The target is an HPF/RaiA family ribosome-associated protein from Lapillicoccus sp.

Target sequence: MNVRVHTDHTIEGHDAMTARVASEVESVLAPHERRLTVVEVHLSDESSGQHSGSDQRCLIEAVLSGQEPAIASHDAGSLDDAVSGAAHKLERVLQSRLGQRGNHRAHSRG

Starting minibinder sequence: QSEAEWVRALLERLERRYGRAFYRPFRRLRRMYRRYERTGDERLLRRAKRELFRLRFRIHDYYRRLRGGGGDDEEEEEEAAEARRARRRRRQ

Co-folded model of the target and the binder:
């Protein structure tokens, strides 16, 4: 899977941060790696806006072959929490889709 | 893939899903991207990417407000479903 991290402010000076974010998202979504082509991660810092409390936003869109994209987001007081929340929500969405498609037989027989 | 191809692909995917509700922003972005293709002006690509990024969150916020906000596991699949419901209500 190819994880791309996008921010709304700066491109420079965020290399270490974007690498850490991509690594976290890859780690959480690893069970679904073969189903994913691209994962778009959007990070926004709303501290200059009108939002209160949860200033960091993460929106993740996972592109699947032959399916609608899976989308999850999370707002939090820190970047790491926003990323972790969105990634885990997205993993649960992907897991739920497998249950709906009747994938239970493959895992239970091992 | 190049950044330009990625921006174009993302723009097309989002416009297909949300273009009826966000017609003018997507039209502006599409024209800006085509101008980039004609001129090779990388400032247009960077601007298109930035504006597409902001539009993505604007779309997300719009549908989140229609649902009244929430943190459910299926919240994000509901974004697409809410967009479909909004189109149906508007036509009915």
């Amino acid at each position: 899977m190819n994880v791309r991290v996008h921010t709304d402010h700066t491109i420079e000076g965020h290399d270490a941060m974007t690498a850490r974010v991509a690594s976290e998202v890859e780690s959480v979504l690893a069970p679904h790696e073969r189903r994913l082509t691209v994962v778009e991660v959007h990070l926004s810092d709303e501290s200059s806006g009108q939002h209160s409390g949860s200033d960091q936003r993460c929106l993740i869109e996972a592109v699947l072959s032959g399916q609608e994209p899976a989308i999850a987001s999370h707002d939090a007081g820190s970047l790491d929490d926003a990323v972790s929340g969105a990634a885990h929500k997205l993993e649960r969405v992907l897991q739920s889709r497998l249950g709906q498609r009747g994938n239970h037989r493959a895992h239970s027989r091992g | 893939q190049s950044e330009a191809e990625w921006v174009r692909a993302l723009l097309e995917r989002l416009e297909r899903r949300y273009g009826r509700a966000f017609y003018r922003p997507f039209r502006r972005l599409r024209r800006m991207y085509r101008r980039y293709e004609r001129t090779g002006d990388e400032r247009l690509l960077r601007r298109a990417k930035r504006e597409l990024f902001r539009l993505r969150f604007r779309i997300h916020d719009y549908y989140r407000r229609l649902r009244g906000g929430g943190g459910d596991d299926e919240e994000e699949e509901e974004e697409a479903a809410e967009a479909r419901r909004a189109r149906r209500r508007r036509r009915q």

Every structure and every effect on binding here is a computational prediction, not a measurement.

The predicted binding call for E75W is no change. Binder Glu75, in a loop, only grazes target Ser73 and Lys89, whereas tryptophan rests against target Ile71. This added nonpolar contact brings no evident benefit, so the starting design remains the baseline, the best design so far.

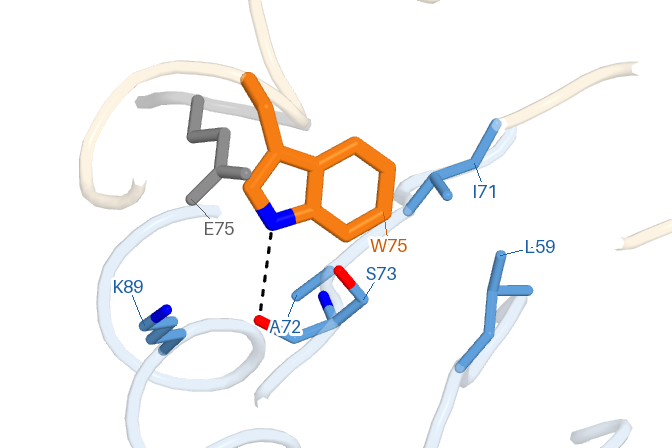
E75W near target Ile71, Ser73 and Lys89, with the old side chain gray, the new one orange and target residues blue. Only one of the repeated predictions is pictured each time, with dashes for its possible hydrogen bonds; the text goes by what most predictions agree on, which may be fewer bonds.

A80P is evaluated next, and the computed call is strongly favorable. Binder Ala80, in the loop, brushes target Glu68, while proline makes no lasting contact. The gains appear in binder helix 1: Leu10 meets target Glu40, Arg13 meets target Val63, and Arg17 forms a salt bridge with target Glu68. Proline restricts the backbone and may help the binder settle into place. This variant becomes the baseline.

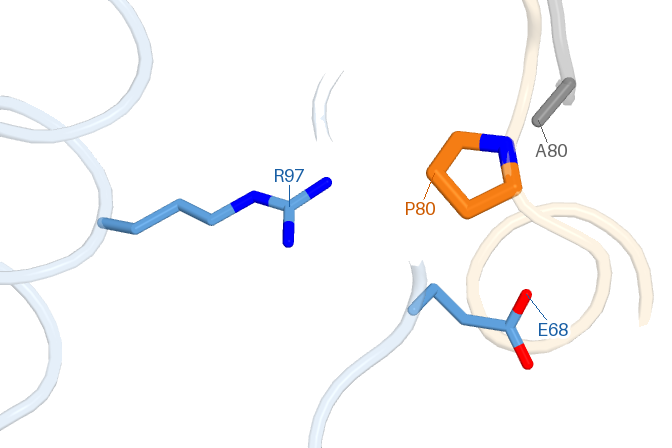
A80P with target Glu68 and Arg97.

Following K49D, the binder is expected to bind less tightly. Lys49, in binder helix 3, has no stable partner on the target. Aspartate lies against target His6 and hydrogen-bonds to it, but binder Leu10 loses target Glu40. A new hydrogen bond may not repay a disturbance elsewhere, and the swap is dropped.

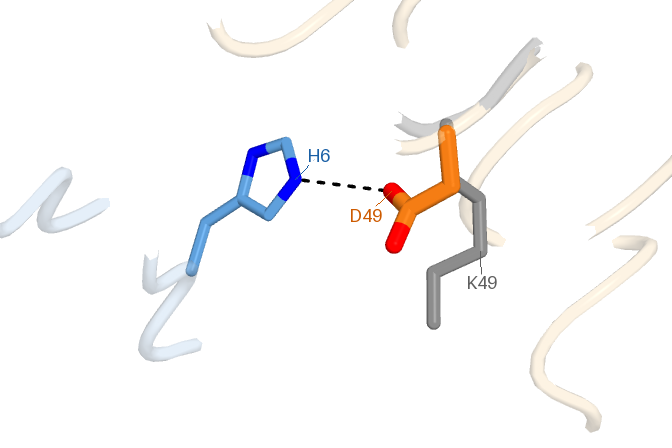
K49D beside target His6.

F57S with D73E is annotated as sharply reducing predicted affinity. Phe57, in binder helix 3, covers target His42, Ser44, Arg57 and Leu59, while binder Asp73, in the loop, only skims target Lys89 and Val93. The variant cannot be placed reliably on the target and is discarded. Losing the aromatic ring is the likelier cause, though the swaps are not separated.

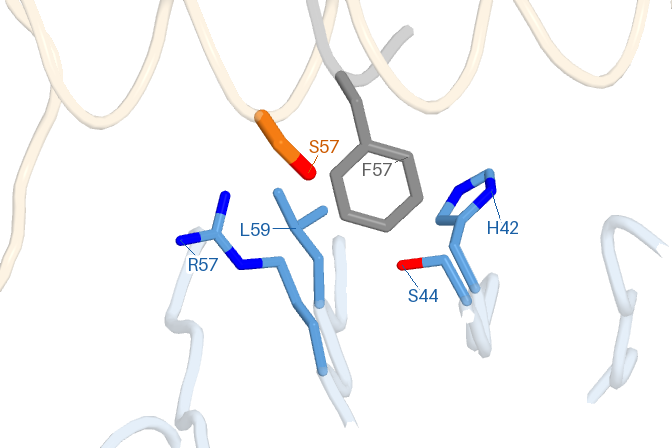
F57S with target His42, Ser44, Arg57 and Leu59.

For W6Q, the modelled binding call is no change. Trp6, in binder helix 1, leans on target Arg4, and glutamine does the same, suggesting that this contact needs no large ring. The baseline keeps tryptophan.

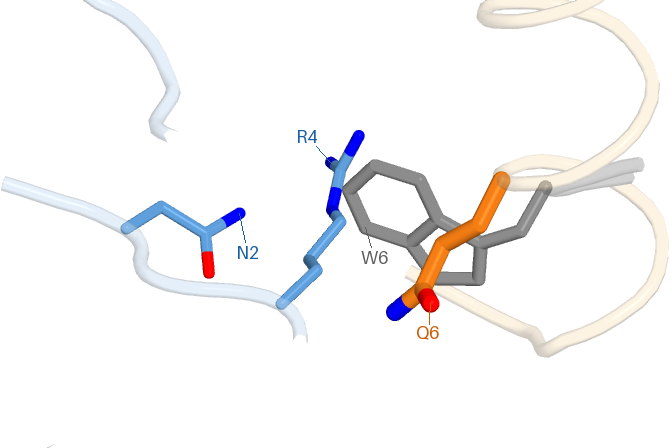
W6Q near target Asn2 and Arg4.

H60Q and E77M are evaluated together, and the prediction is strongly unfavorable. His60, in binder helix 3, sits against target Leu59 and hydrogen-bonds to target Ser73. Glutamine keeps both contacts and adds a hydrogen bond to target Arg57. In the binder loop, Glu77 touches target Ala72, hydrogen-bonds to target Ser73 and pairs with target Lys89, all of which methionine gives up. Binder Arg56 also loses its salt bridge to target Glu61. Either swap could be responsible, and neither is kept.

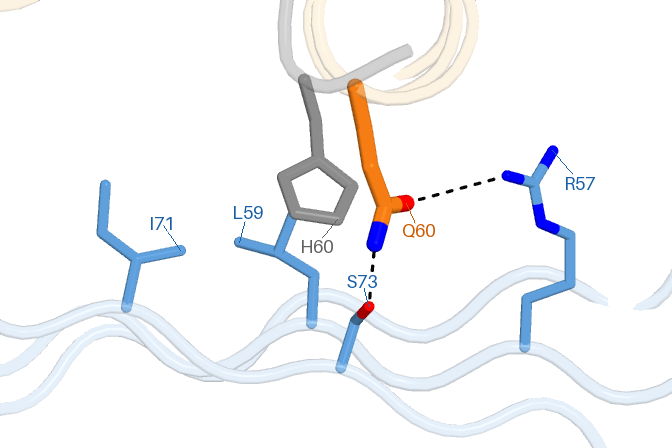
H60Q with target Arg57, Leu59 and Ser73.

With H60W, the binder is predicted to hold the target far less tightly. Tryptophan contacts target Leu59, Ile71 and Ser73 but lacks histidine's hydrogen bond to that serine. Extra surface seems a poor substitute for a compact, well-placed polar ring, so binder His60 stays.

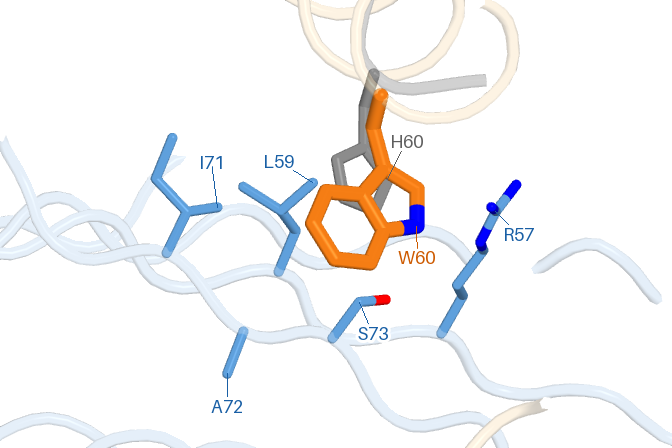
H60W with target Leu59, Ile71 and Ser73.

The computed annotation for F57Y is strongly affinity-reducing. Tyrosine keeps target Arg57 and Leu59 but leaves target His42 and Ser44, and the binder shifts. Its Leu10 and Arg13 lose target Glu40 and its Phe53 loses target Leu43, although its Trp6 gains a hydrogen bond to target His6. The site apparently cannot accommodate the added hydroxyl, and phenylalanine is retained.

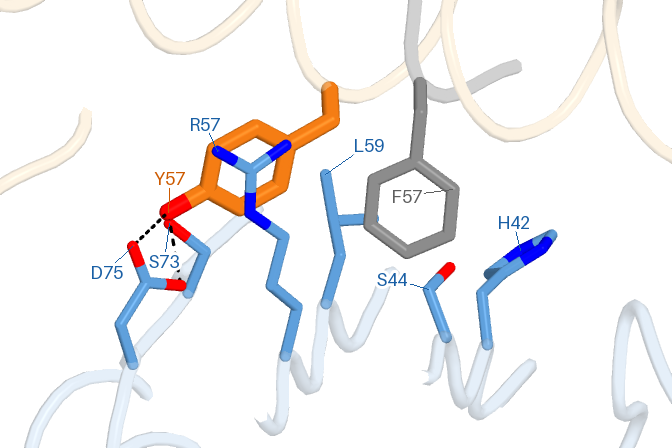
F57Y with target His42, Ser44, Arg57 and Leu59.

The predicted binding call for R17T with R50N is a large loss. Binder Arg17 forms a salt bridge with target Glu68 and rests on target Pro69, while Arg50, in binder helix 3, just reaches target Asp8. Neither shorter, neutral replacement holds a contact, and a new salt bridge from binder Arg64 to target Asp75 does not compensate. The lost charge pair is a plausible cause, though it is not isolated here. The baseline stands.

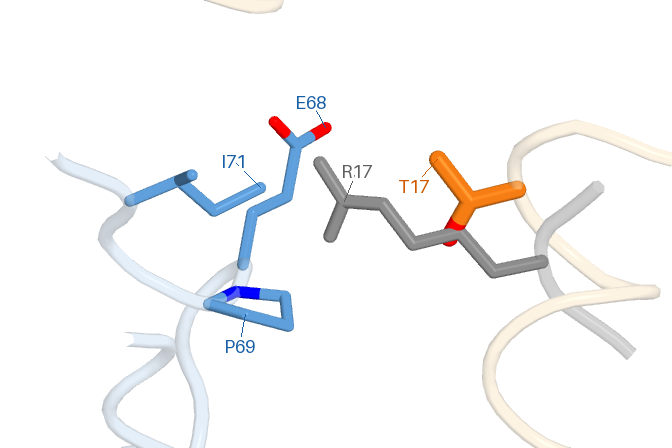
R17T near target Glu68, Pro69 and Ile71.

On evaluation, E82K is predicted to be unfavorable for binding. Neither glutamate nor lysine at this position in binder helix 4 consistently touches the target, so the contacts do not explain the result. The swap is set aside.

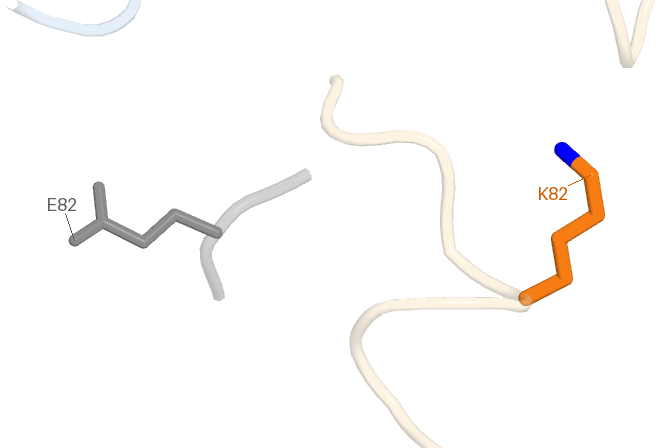
E82K, with the old binder laid onto the new pose and no target residue close enough to draw.

Following W6E and H60F, modelled binding is much weaker. Binder Glu6 stays against target Arg4 and adds a salt bridge to it. Binder Phe60 contacts target Leu59, Ile71 and Ser73 but cannot make histidine's hydrogen bond, and binder Phe53 loses target Ser44. The resemblance to H60W casts suspicion on position 60 without proving the case. Both swaps are dropped.

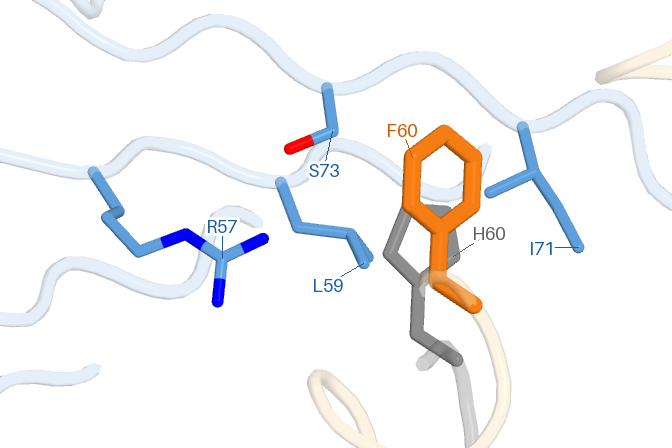
H60F with target Leu59, Ile71 and Ser73.

D61T is annotated as greatly lowering predicted affinity. Asp61, in binder helix 3, forms a salt bridge with target Arg57, which neutral threonine hardly reaches. Binder Phe53 also loses target Ser44. A negative charge facing this arginine appears important, and aspartate stays.

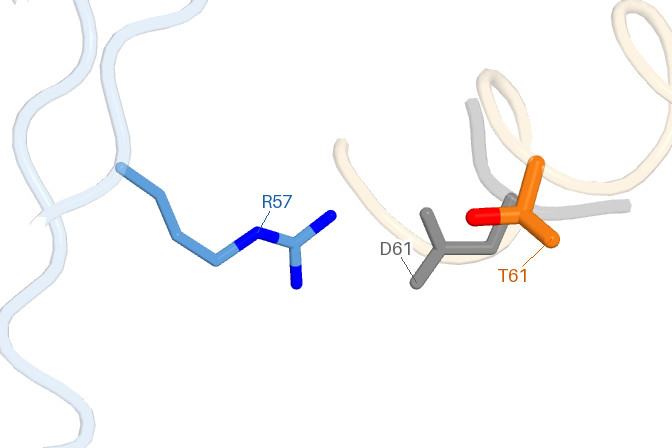
D61T beside target Arg57.

The computed binding call for F57I with E74G is a loss. Binder Ile57 only brushes the target residues that phenylalanine covers, along with target Glu46. In the binder loop, Glu74 and its glycine replacement both make only marginal contact around target Val93. A branched side chain probably covers the target's strands less well than a flat ring, although added loop flexibility may contribute. The baseline is unchanged.

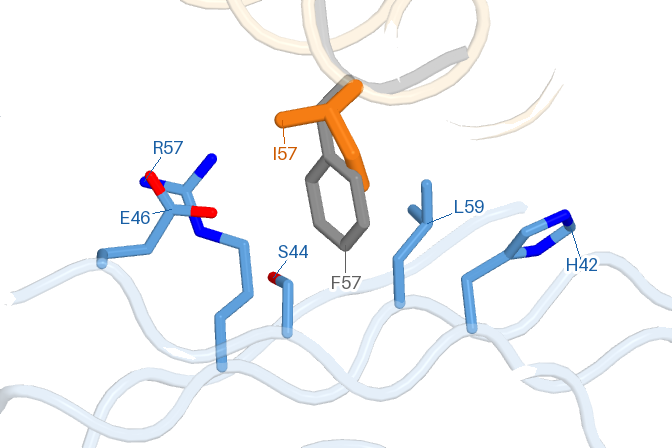
F57I with target His42, Ser44, Glu46, Arg57 and Leu59.

W6E and H60V are evaluated as a pair, and the predicted effect is strongly unfavorable. In the baseline, binder Trp6 meets target Arg4, and binder His60 meets target Leu59 and Ser73. The variant yields no dependable arrangement, so its contacts cannot be read. Valine's side chain cannot hydrogen-bond, which may matter, but the swaps are not separated and neither is kept.

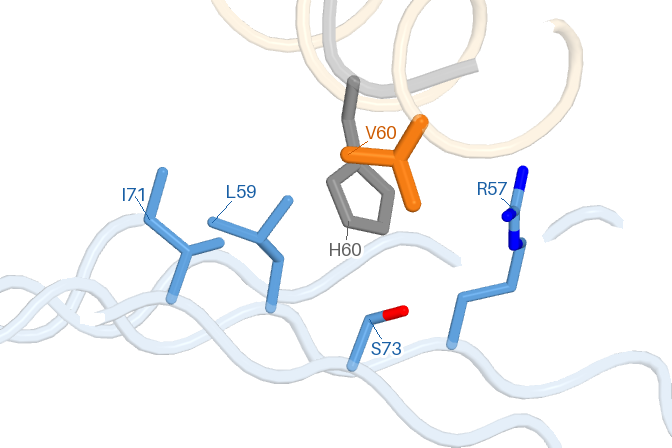
H60V with target Arg57, Leu59, Ile71 and Ser73.

After F57T and A81K, the binder is expected to bind far less tightly. Ala81, in binder helix 4, has no regular target contact to lose, whereas binder Phe57 trades its broad ring for a small polar group. The variant's position on the target is uncertain. The other swaps at position 57 suggest that the missing ring is the problem, and the pair is rejected.

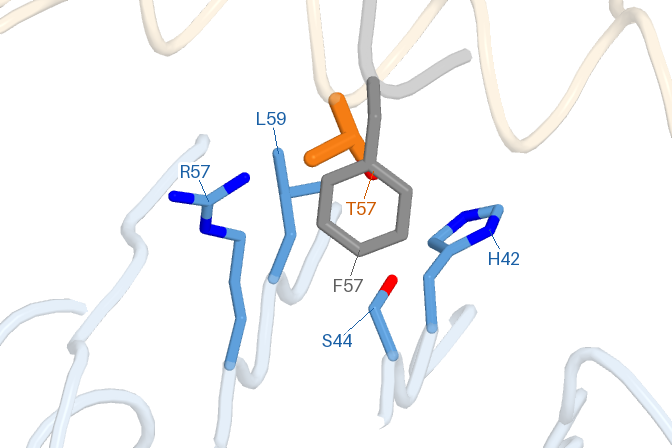
F57T with target His42, Ser44, Arg57 and Leu59.

The modelled annotation for R17H is strongly affinity-reducing. Histidine still touches target Pro69, but the salt bridge to target Glu68 becomes a hydrogen bond, and binder Phe53 loses target Leu43 and Ser44. Together with the threonine variant, this suggests that arginine's reach and charge matter. Binder Arg17 stays.

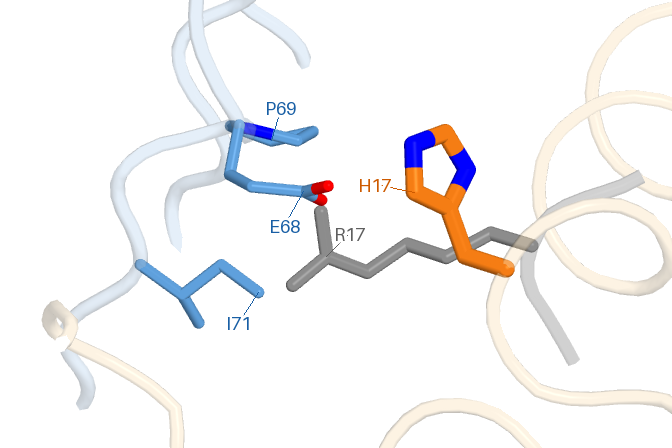
R17H near target Glu68, Pro69 and Ile71.

The predicted binding call for W6Q with F53V is a gain. Binder Gln6 keeps the contact with target Arg4. In binder helix 3, Val53 retains target His6, Thr7, Asp8 and His42 but releases target Leu43 and Ser44. Meanwhile binder Leu10 gains target His6, binder Arg50 settles against target Asp8, and binder Phe57 reaches target Cys58. Since W6Q alone is neutral, the gain points to F53V, at least alongside Gln6. Perhaps the smaller side chain lets its neighbors approach more closely. This variant becomes the baseline.

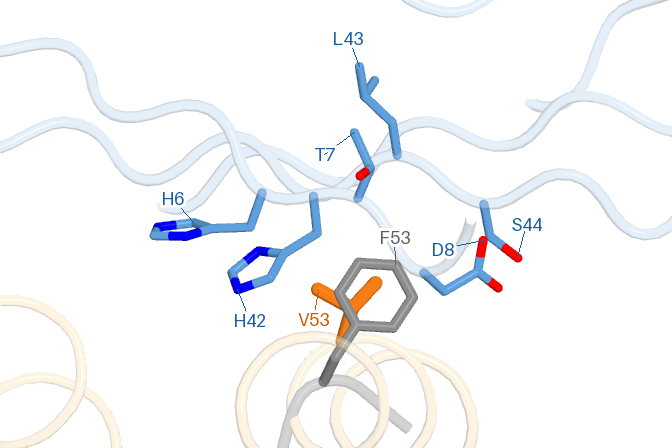
F53V with target His6, Thr7, Asp8, His42, Leu43 and Ser44.

V53E is evaluated against that baseline, and the computed call is strongly unfavorable. Binder Val53 nestles among target His6, Thr7, Asp8 and His42, and with glutamate no trustworthy complex emerges. Burying a negative charge near target Asp8 is probably costly, so valine stays.

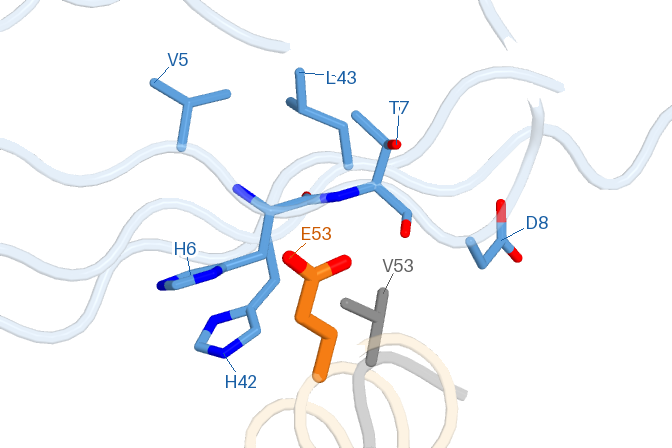
V53E laid onto the earlier design's pose, with target His6, Thr7, Asp8 and His42.

The best design overall carries W6Q, F53V and A80P. It is predicted to bind far better than the starting design, and its interface is modelled with confidence.

Final sequence: QSEAEQVRALLERLERRYGRAFYRPFRRLRRMYRRYERTGDERLLRRAKRELVRLRFRIHDYYRRLRGGGGDDEEEEEEPAEARRARRRRRQ

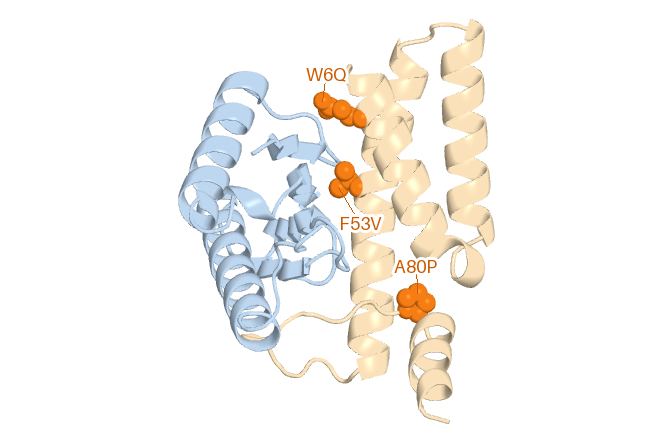
The whole final complex, with the target pale blue, the binder pale orange and the side chains changed by W6Q, F53V and A80P as orange spheres.

The predictions favor a binder that lays helix 3 across the target's strands. Binder position 57 does best with phenylalanine, spanning target His42, Ser44, Arg57 and Leu59. Binder position 53 suits a compact nonpolar side chain such as valine, and position 60 suits histidine, hydrogen-bonded to target Ser73. Around this core, the predictions favor complementary charges, especially binder Asp61 with target Arg57 and binder Arg17 with target Glu68. Binder Arg13, Arg54 and Arg56 also pair with target Glu40, Asp8 and Glu61 respectively, though no variant tests them. The binder's acidic loop meets target Ser73 and nearby basic residues, and proline at binder position 80 appears to help indirectly. Binder position 6 accepts either tryptophan or glutamine.

On the binder, the predictions argue against tyrosine or smaller side chains at 57, a negative charge at 53, bulkier aromatics at 60, and removing the charge at 17 or 61. K49D and E82K are also disfavored, so even a position with no lasting target contact cannot be assumed free to change.